A nanobody against the helical face of Chlamydia pneumoniae dihydroneopterin aldolase

The surface this nanobody covers on the probable dihydroneopterin aldolase of Chlamydia pneumoniae is mostly helical, with a short stretch of loop. It mixes acidic side chains with serines, a threonine and patches of hydrophobic residues.

Target sequence: MIAIERYQLIISKFRMWLFLGCSVEERHFKQPVLISVTFSYNEVPSACLSDKLSDACCYLEVTSLIEEIANTKPYALIEHLANELFDSLVISFGDKASKIDLEVEKERPPVPNLLNPIKFTISKELCPSPVLSA

Starting nanobody: EVQLVESGGGLVQPGRSLTLSCAASGFLFRLLPYGWYRQAPGKQRELVAAIQKNIIIYADSVKGRFTISRDNAKNSIYLQMNSLRPEDTALYYCARGPTFGLPEEFHVWGQGTQVTVSS

Folding the sequences together gives this model.
């Protein structure tokens, strides 16, 4: 078996203040939501060799896109927010990465006695033929 | 703040061509979906064409006659309209949204540019 090199770009815990959830409290007060994205590459990315920004997944674009999608509406379900973010990330960057992982986290959910954040994750291996190919 | 400014509308004869332009602003221009919608008097606003990255869709009524394109360097979206017919008469809007979809899913709209096709 040939050894497989793995390269990753990780944007960890990008914090936003959002209306997210179904409770009366969550409809009326913003809560901290942390969004993490990992781009994985099965081969050396062009940016590793070229040192050119155009060859990289620009993390400023990634975080700005997350803000745009997350602020579209006051989402009721963490699953739906995650799905909308993930679909947009795949369309925008899926031609550059071999895998995309997304984690969305309610940092301080209004649930009594819950010690740790609530998280929802989506992970997808990507191929050369995007899902929108006809 | 993102703004969309349409131009290129006018009065033309059937069979002629017209190019609409939409000047967009914003850091995410190359990543977000943009589209052209139209609304004829007394009708609902309908999708004409949309583009996001390499994905392009057209309404059936305009396929083969209209072409949407994007210039990332100029932050501009274009609609080339060929073989125009009277039923293409409408107010044409440029729109930006988080996803392709129904008009209510697009959150930023231009003011529109009138296209009138008549003899």
């Amino acid at each position: 078996m040939i050894a497989i090199e793995r390269y990753q770009l990780i944007i960890s815990k990008f914090r936003m203040w959002l209306f997210l959830g179904c409770s009366v409290e969550e409809r009326h007060f913003k809560q901290p939501v942390l969004i993490s994205v990992t781009f994985s590459y099965n081969e050396v990315p062009s940016a590793c060799l070229s040192d050119k920004l155009s060859d990289a997944c620009c993390y400023l674009e990634v975080t700005s896109l997350i803000e745009e999608i997350a602020n579209t509406k006051p989402y009721a379900l963490i699953e739906h927010l995650a799905n909308e973010l993930f679909d947009s990330l795949v369309i925008s960057f899926g031609d550059k990465a071999s895998k995309i992982d997304l984690e969305v986290e309610k940092e301080r959910p209004p649930v009594p006695n819950l010690l740790n954040p609530i998280k929802f994750t989506i992970s997808k291996e990507l191929c050369p033929s995007p899902v929108l190919s006809a | 703040e993102v703004q969309l400014v349409e131009s290129g509308g006018g009065l033309v004869q059937p069979g002629r061509s017209l190019t609409l332009s939409c000047a967009a602003s914003g850091f995410l221009f190359r990543l977000l979906p943009y589209g052209w919608y139209r609304q004829a008097p007394g009708k609902q606003r309908e999708l004409v064409a949309a583009i996001q990255k390499n994905i392009i869709i057209y309404a059936d009524s305009v396929k083969g006659r209209f072409t949407i394109s994007r210039d990332n360097a100029k932050n501009s979206i274009y609609l080339q309209m060929n073989s125009l017919r009277p039923e293409d008469t409408a107010l044409y809007y440029c729109a930006r949204g988080p996803t392709f979809g129904l008009p209510e899913e697009f959150h930023v709209w231009g003011q529109g540019t009138q296209v009138t096709v008549s003899s």

Numbering runs sequentially along each chain and follows no antibody scheme. Every structure and binding verdict here comes from a computed prediction, with nothing measured.

At the start, the binder's CDR1 lies across target Leu60, Glu61, Ser64, Glu68, Ser92 and Phe93. CDR2 meets target Ile91, Ser92 and Asp95, while CDR3 reaches target Glu68 and Thr72. Each mutant is built on the best design so far, called the parent, and all substitutions are in the binder.

1. Versus the parent, the glycine 97 to methionine mutant is predicted to be the stronger binder. Neither residue has a steady target contact, but further along CDR3, binder Thr99 now rests against target Ile69 and hydrogen-bonds to target Glu84, and binder Leu102 meets target Thr72. Replacing a flexible glycine may settle the loop into a useful shape. This becomes the parent.

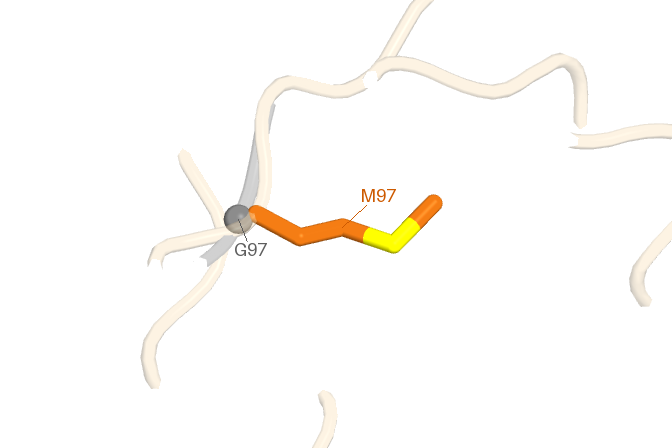
Glycine 97 to methionine, with the old residue gray and the new one orange; target residues, blue in close-ups, are too distant to appear here. Dashes in these pictures mark polar contacts in a single prediction; a bond that most other predictions lack is treated as absent in the text.

2. Where glutamate 104 is changed to proline, predicted affinity slips. This CDR3 position holds no lasting contact either way, and binder Leu31 and Leu32 actually gain contact with target Phe93 and Leu65, respectively. The contacts don't explain the drop, and the parent stays.

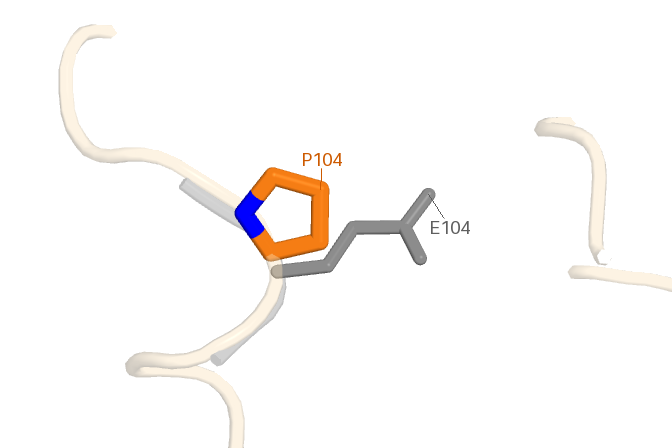
Glutamate 104 to proline, with no target residue near enough to draw.

3. With leucine 102 to threonine, glutamate 104 to proline and phenylalanine 106 to tyrosine, computed affinity seems about the same as the parent's. Leucine lies against target Thr72, Lys73 and Glu84, whereas the shorter threonine only grazes Thr72 and Glu84. Tyrosine keeps the ring's contacts with target Thr72 and Lys73, and proline stays off the target. New contacts from binder Ile55, Ile57 and Thr99 to target Leu132, Ala134 and Glu84, respectively, may compensate. The set is not kept.

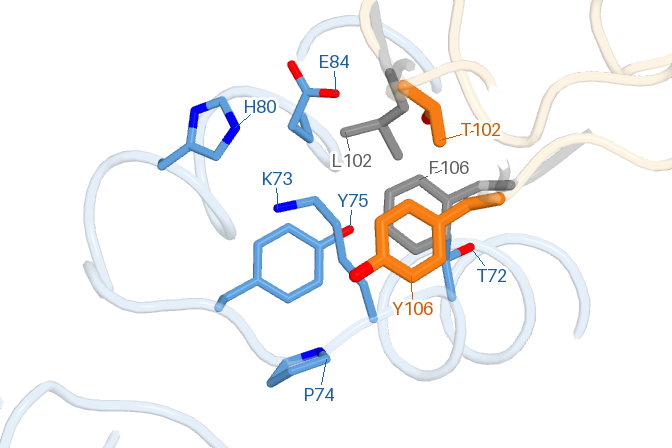
Leucine 102 to threonine and phenylalanine 106 to tyrosine, with target Thr72, Lys73, Tyr75 and Glu84.

4. Checked in silico, phenylalanine 106 to tyrosine alone looks like a wash. Both rings sit against target Thr72 and Lys73, so the hydroxyl apparently adds little. Binder Thr99 gains packing with target Glu84, and binder Leu102 with target Tyr75, without a net benefit. The parent is unchanged.

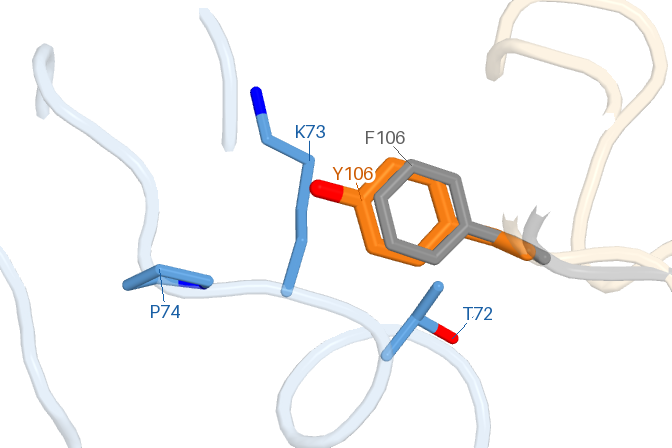
Phenylalanine 106 to tyrosine beside target Thr72, Lys73 and Pro74.

5. Here's what phenylalanine 106 to glutamine does: it sharply lowers predicted affinity. The ring covers target Thr72 and Lys73, but the mutant cannot be placed reliably on the target, so there are no trustworthy new contacts to explain the loss. Phenylalanine stays.

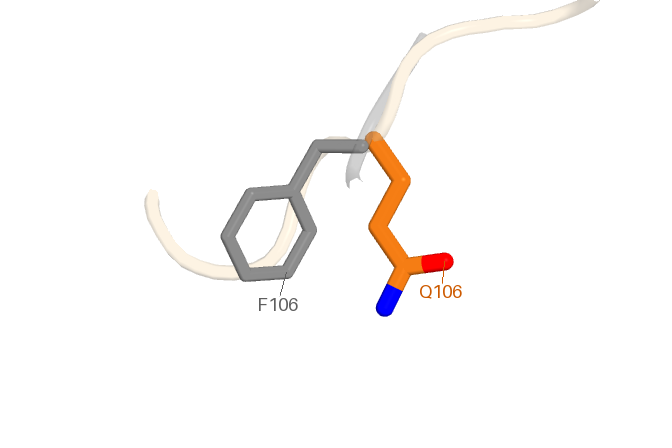
Phenylalanine 106 to glutamine, with the old binder laid onto the new pose and no target residue close enough to draw.

6. Applied to the parent, leucine 28 to phenylalanine is predicted to be detrimental to binding. This CDR1 leucine fits against target Ser64, Leu65 and Glu68, while the ring sits at Glu61 and Ser64 instead. Neighboring binder Phe27 loses target Leu60, Glu61 and Ser64, suggesting that the extra bulk displaces it. Contacts gained elsewhere with target Leu65, Glu84 and Ile91 don't make up the difference, and leucine stays.

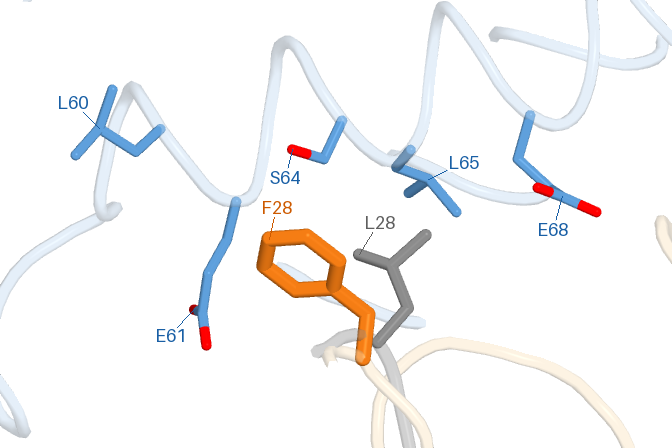
Leucine 28 to phenylalanine among target Leu60, Glu61, Ser64, Leu65 and Glu68.

7. Versus the parent, the mutant combining glycine 101 to threonine, glutamate 104 to proline and phenylalanine 106 to tyrosine is predicted to bind slightly more strongly. Glycine only brushes target Glu84, whereas threonine hydrogen-bonds to it, and binder Thr99 also settles against it. Proline makes no steady contact, and tyrosine stays on target Thr72 and Lys73. A hydroxyl suits a carboxylate, but threonine is not tested alone, so the credit belongs to the set. All three carry forward.

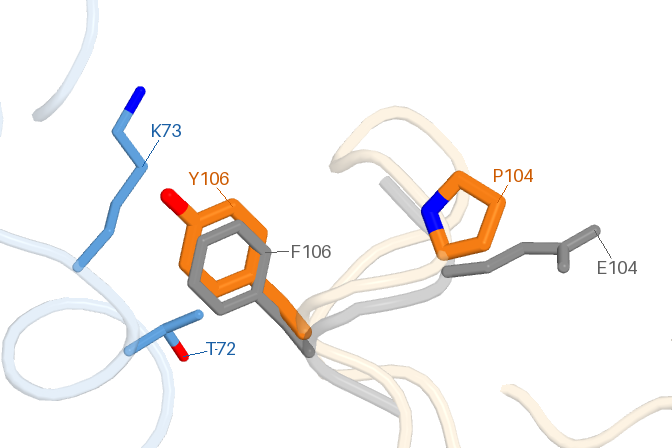
Phenylalanine 106 to tyrosine and glutamate 104 to proline, with target Thr72 and Lys73.

8. Where tyrosine 106 is changed to asparagine, modelled affinity falls. Asparagine touches target Thr72 and hydrogen-bonds to its backbone, but gives up the ring's contact with target Lys73, which binder Leu102 picks up. The new bond is apparently not enough, though the contacts alone don't establish why. Tyrosine stays.

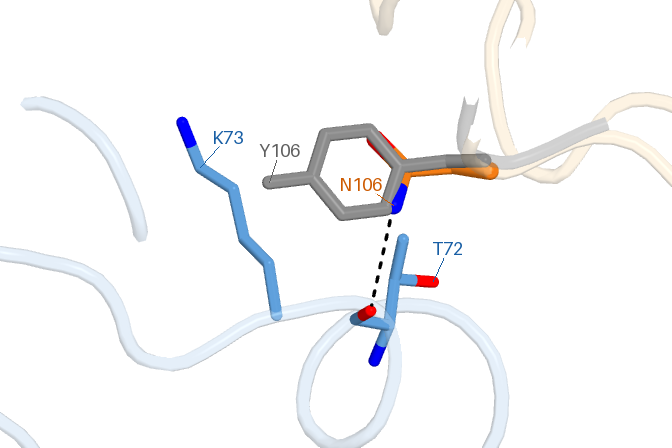
Tyrosine 106 to asparagine beside target Thr72 and Lys73.

9. The proline 98 to threonine mutant's computed affinity seems level with the parent's. This CDR3 residue trades target Thr72 for Glu68 and Ile69. Meanwhile binder Leu32 leaves target Glu68, and binder Thr99 and Leu102 lose their packing against target Glu84. Gains and losses plausibly cancel, and proline is retained.

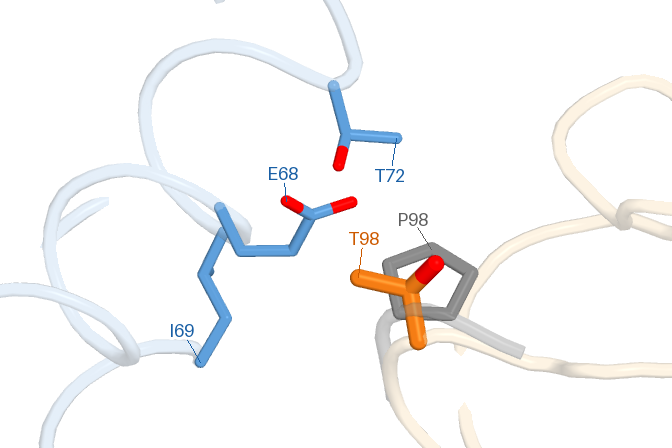
Proline 98 to threonine with target Glu68, Ile69 and Thr72.

10. Checked in silico, lysine 53 to glutamine looks like a downgrade. Both CDR2 residues lie against target Ile91 and Ser92 and hydrogen-bond to the Ser92 backbone, although binder Leu31 loses its contact with that serine. Losing a positive charge near target Asp95 may matter, but this is tentative, because the salt bridge seen there in the starting design is not evident in this parent. Lysine stays.

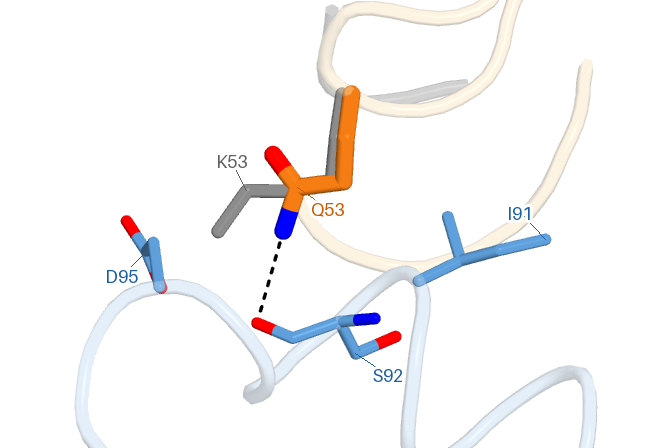
Lysine 53 to glutamine with target Ile91, Ser92 and Asp95.

11. Here's what leucine 102 to serine does: it lowers predicted affinity. Leucine rests on target Thr72 and Glu84, while serine holds neither. Binder Thr99 also loses its packing with target Ile69 and Glu84, and binder Thr101 its hydrogen bond to the latter. Serine may be too small to brace this part of CDR3, where threonine passes in a combination. Leucine stays.

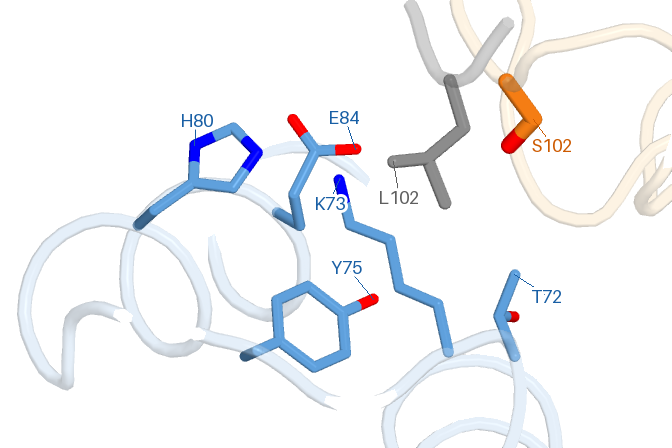
Leucine 102 to serine with target Thr72, Lys73, Tyr75, His80 and Glu84.

12. Applied together, glutamine 52 to tryptophan, lysine 53 to tyrosine and arginine 96 to tyrosine are predicted to be severely detrimental to binding. Tryptophan extends its position's contact with target Ile91 to Asp87 and Ser88. Binder Tyr53 keeps target Ile91 but trades the Ser92 backbone bond for a hydrogen bond to target Asp95. Binder Tyr96 replaces a salt bridge to target Glu68 with packing and a hydrogen bond, and binder Leu28 and Leu32 both leave that glutamate. Removing two positive charges from opposite an acidic surface is a plausible cause, but no substitution is isolated. None is kept.

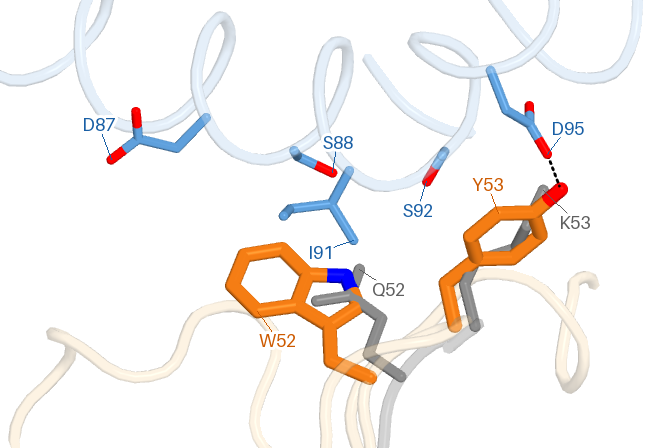
Lysine 53 to tyrosine and glutamine 52 to tryptophan, with target Asp87, Ser88, Ile91, Ser92 and Asp95.

13. Versus the parent, the isoleucine 55 to valine mutant is expected to be a slightly stronger binder. Both side chains touch target Ile91. With valine, binder Gln52 gains a hydrogen bond to target Ser88, while binder Leu31 meets target Phe93 and swaps packing against target Ser92 for a bond from its own backbone. The smaller side chain may let nearby residues seat better. Valine carries forward.

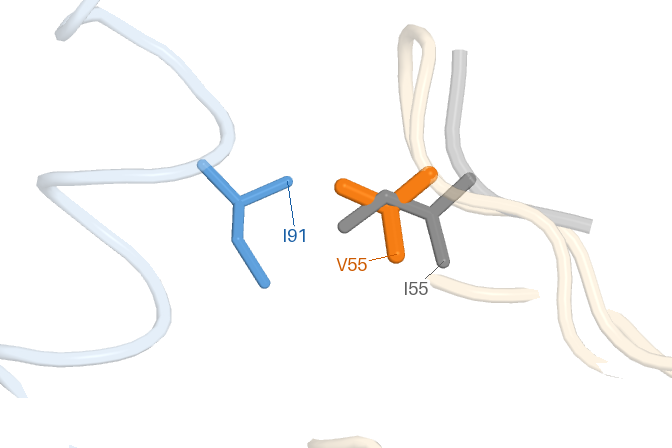
Isoleucine 55 to valine beside target Ile91.

14. Where phenylalanine 100 is changed to leucine, predicted affinity climbs a little. The CDR3 ring leans on target Ile91, which leucine scarcely reaches. Binder Leu31 and Gln52 lose hydrogen bonds to target Ser92, and binder Arg30 comes near the like charge of target Lys96. These changes don't explain the gain, but this becomes the parent.

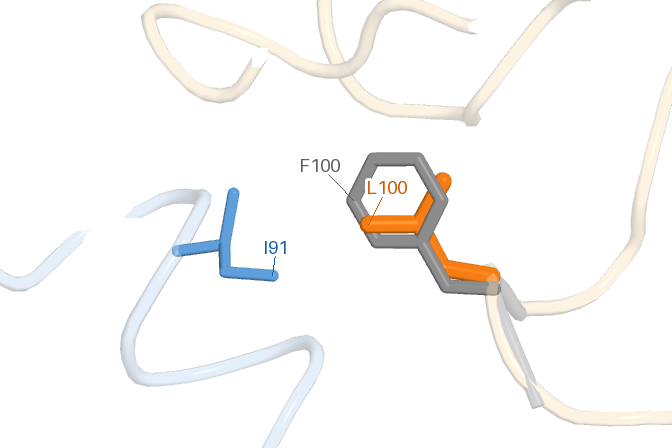
Phenylalanine 100 to leucine beside target Ile91.

15. The isoleucine 57 to lysine mutant seemingly matches the parent in computed affinity. Neither side chain engages the target steadily from this CDR2 position, which probably explains why a new charge is tolerated. The parent stays.

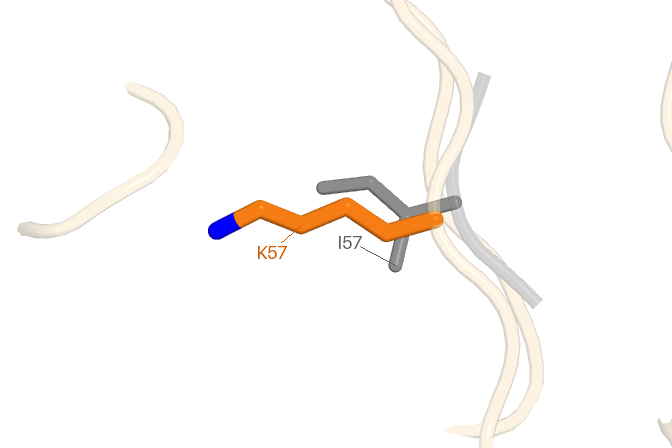
Isoleucine 57 to lysine, with no target residue near enough to draw.

16. Checked together in silico, leucine 28 to tyrosine, lysine 53 to methionine and proline 98 to threonine look like a major downgrade. Tyrosine hydrogen-bonds to target Ser64 but loses Leu65 and Glu68, and binder Phe27 again comes off its patch. Methionine keeps touching target Ile91 and Ser92 but lacks the Ser92 backbone bond and the Asp95 salt bridge that lysine makes in this parent. Threonine again shifts from target Thr72 to Glu68 and Ile69. The earlier single mutants cast suspicion on positions 28 and 53 without settling the blame. The set is dropped.

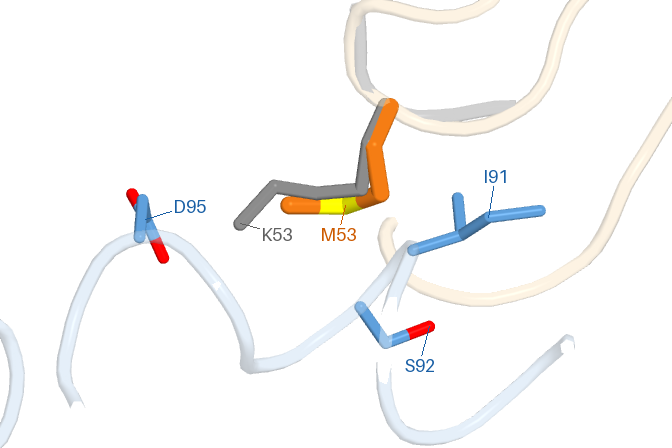
Lysine 53 to methionine with target Ile91, Ser92 and Asp95.

17. Here's what tyrosine 106 to leucine does: it leaves predicted affinity about unchanged. Leucine covers target Thr72 and Lys73 as tyrosine does, so an aromatic ring appears unnecessary. The parent keeps tyrosine.

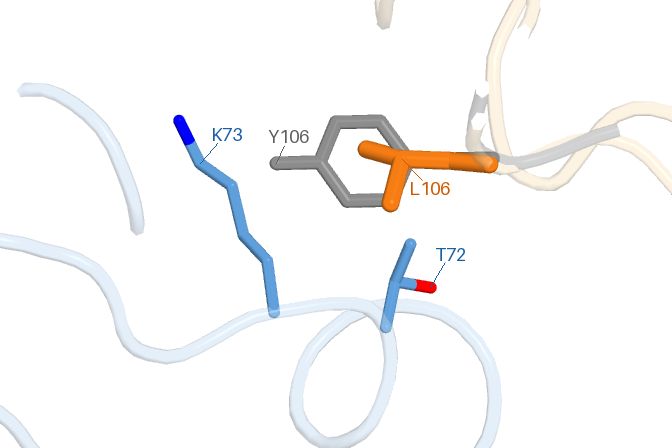
Tyrosine 106 to leucine beside target Thr72 and Lys73.

18. Applied to the parent, threonine 101 to glutamate is predicted to be neutral for binding. The hydrogen bond to target Glu84 gives way to a glancing contact between two acids. That bond therefore seems dispensable in this background. Threonine stays.

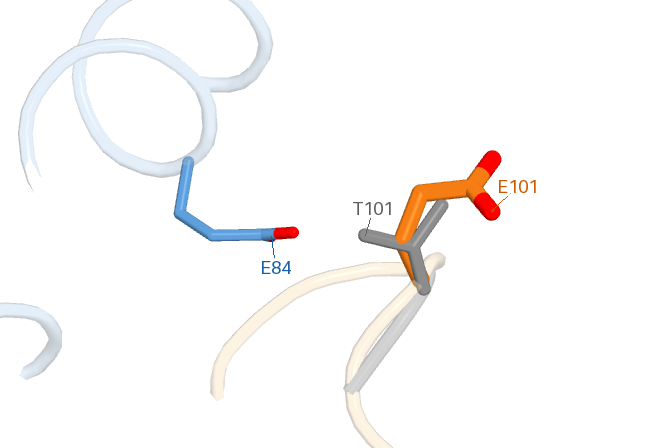
Threonine 101 to glutamate beside target Glu84.

19. Versus the parent, the tyrosine 106 to aspartate mutant is predicted to be about as good a binder. Aspartate keeps target Thr72 but not Lys73. Binder Leu102 gains target Tyr75, while binder Leu28 loses target Leu65 and Glu68 and binder Lys53 loses its packing against target Ser92. Attraction to nearby target Lys73 might explain why aspartate fares better than the neutral amides, but no salt bridge appears and the parents differ. Tyrosine is retained.

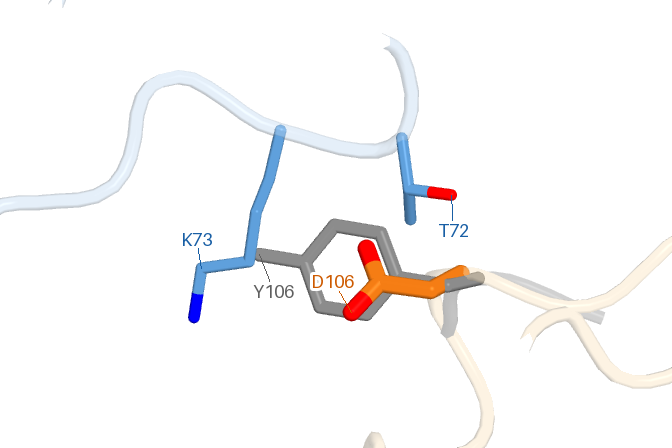
Tyrosine 106 to aspartate beside target Thr72 and Lys73.

The best design overall is mutant 14, which has a confidently modelled interface and is predicted to bind far better than the start. It carries isoleucine 55 to valine, glycine 97 to methionine, phenylalanine 100 to leucine, glycine 101 to threonine, glutamate 104 to proline and phenylalanine 106 to tyrosine.

Final sequence: EVQLVESGGGLVQPGRSLTLSCAASGFLFRLLPYGWYRQAPGKQRELVAAIQKNVIIYADSVKGRFTISRDNAKNSIYLQMNSLRPEDTALYYCARMPTLTLPPEYHVWGQGTQVTVSS

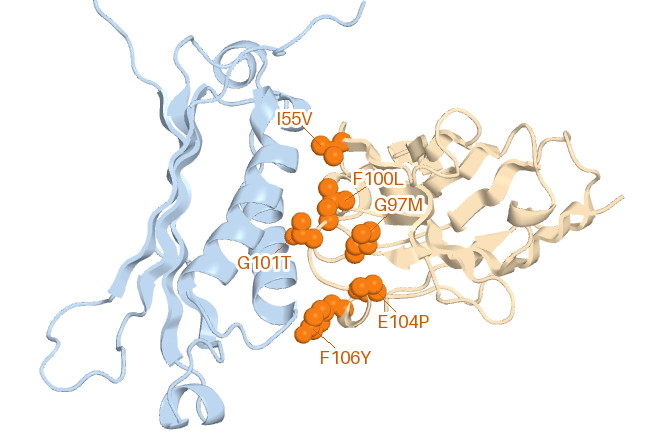
The whole final complex, with the target pale blue, the binder pale orange and side chains that differ from the start as orange spheres.

So what does this target want? In CDR1, the predictions favor binder Phe27, Leu28, Leu31 and Leu32 lying along the helix from target Leu60 to Glu68, with leucine preferred over a ring at 28. They also favor keeping positive charges opposite the acids: binder Arg30, Lys53 and Arg96 pair with target Glu61, Asp95 and Glu68, respectively, though only Lys53 is tested alone. Around target Ile91, they slightly prefer the smaller binder Val55 and Leu100.

In CDR3, they favor methionine over glycine at 97, apparently for loop shape, with binder Thr99 and Leu102 covering target Ile69, Thr72 and Glu84. Binder positions 57, 98 and 101 tolerate the alternatives tried, and 106 accepts phenylalanine, tyrosine, leucine or aspartate. The predictions argue against glutamine or asparagine at 106, serine at 102, proline at 104 on its own, aromatics at 28 and neutral replacements for Lys53.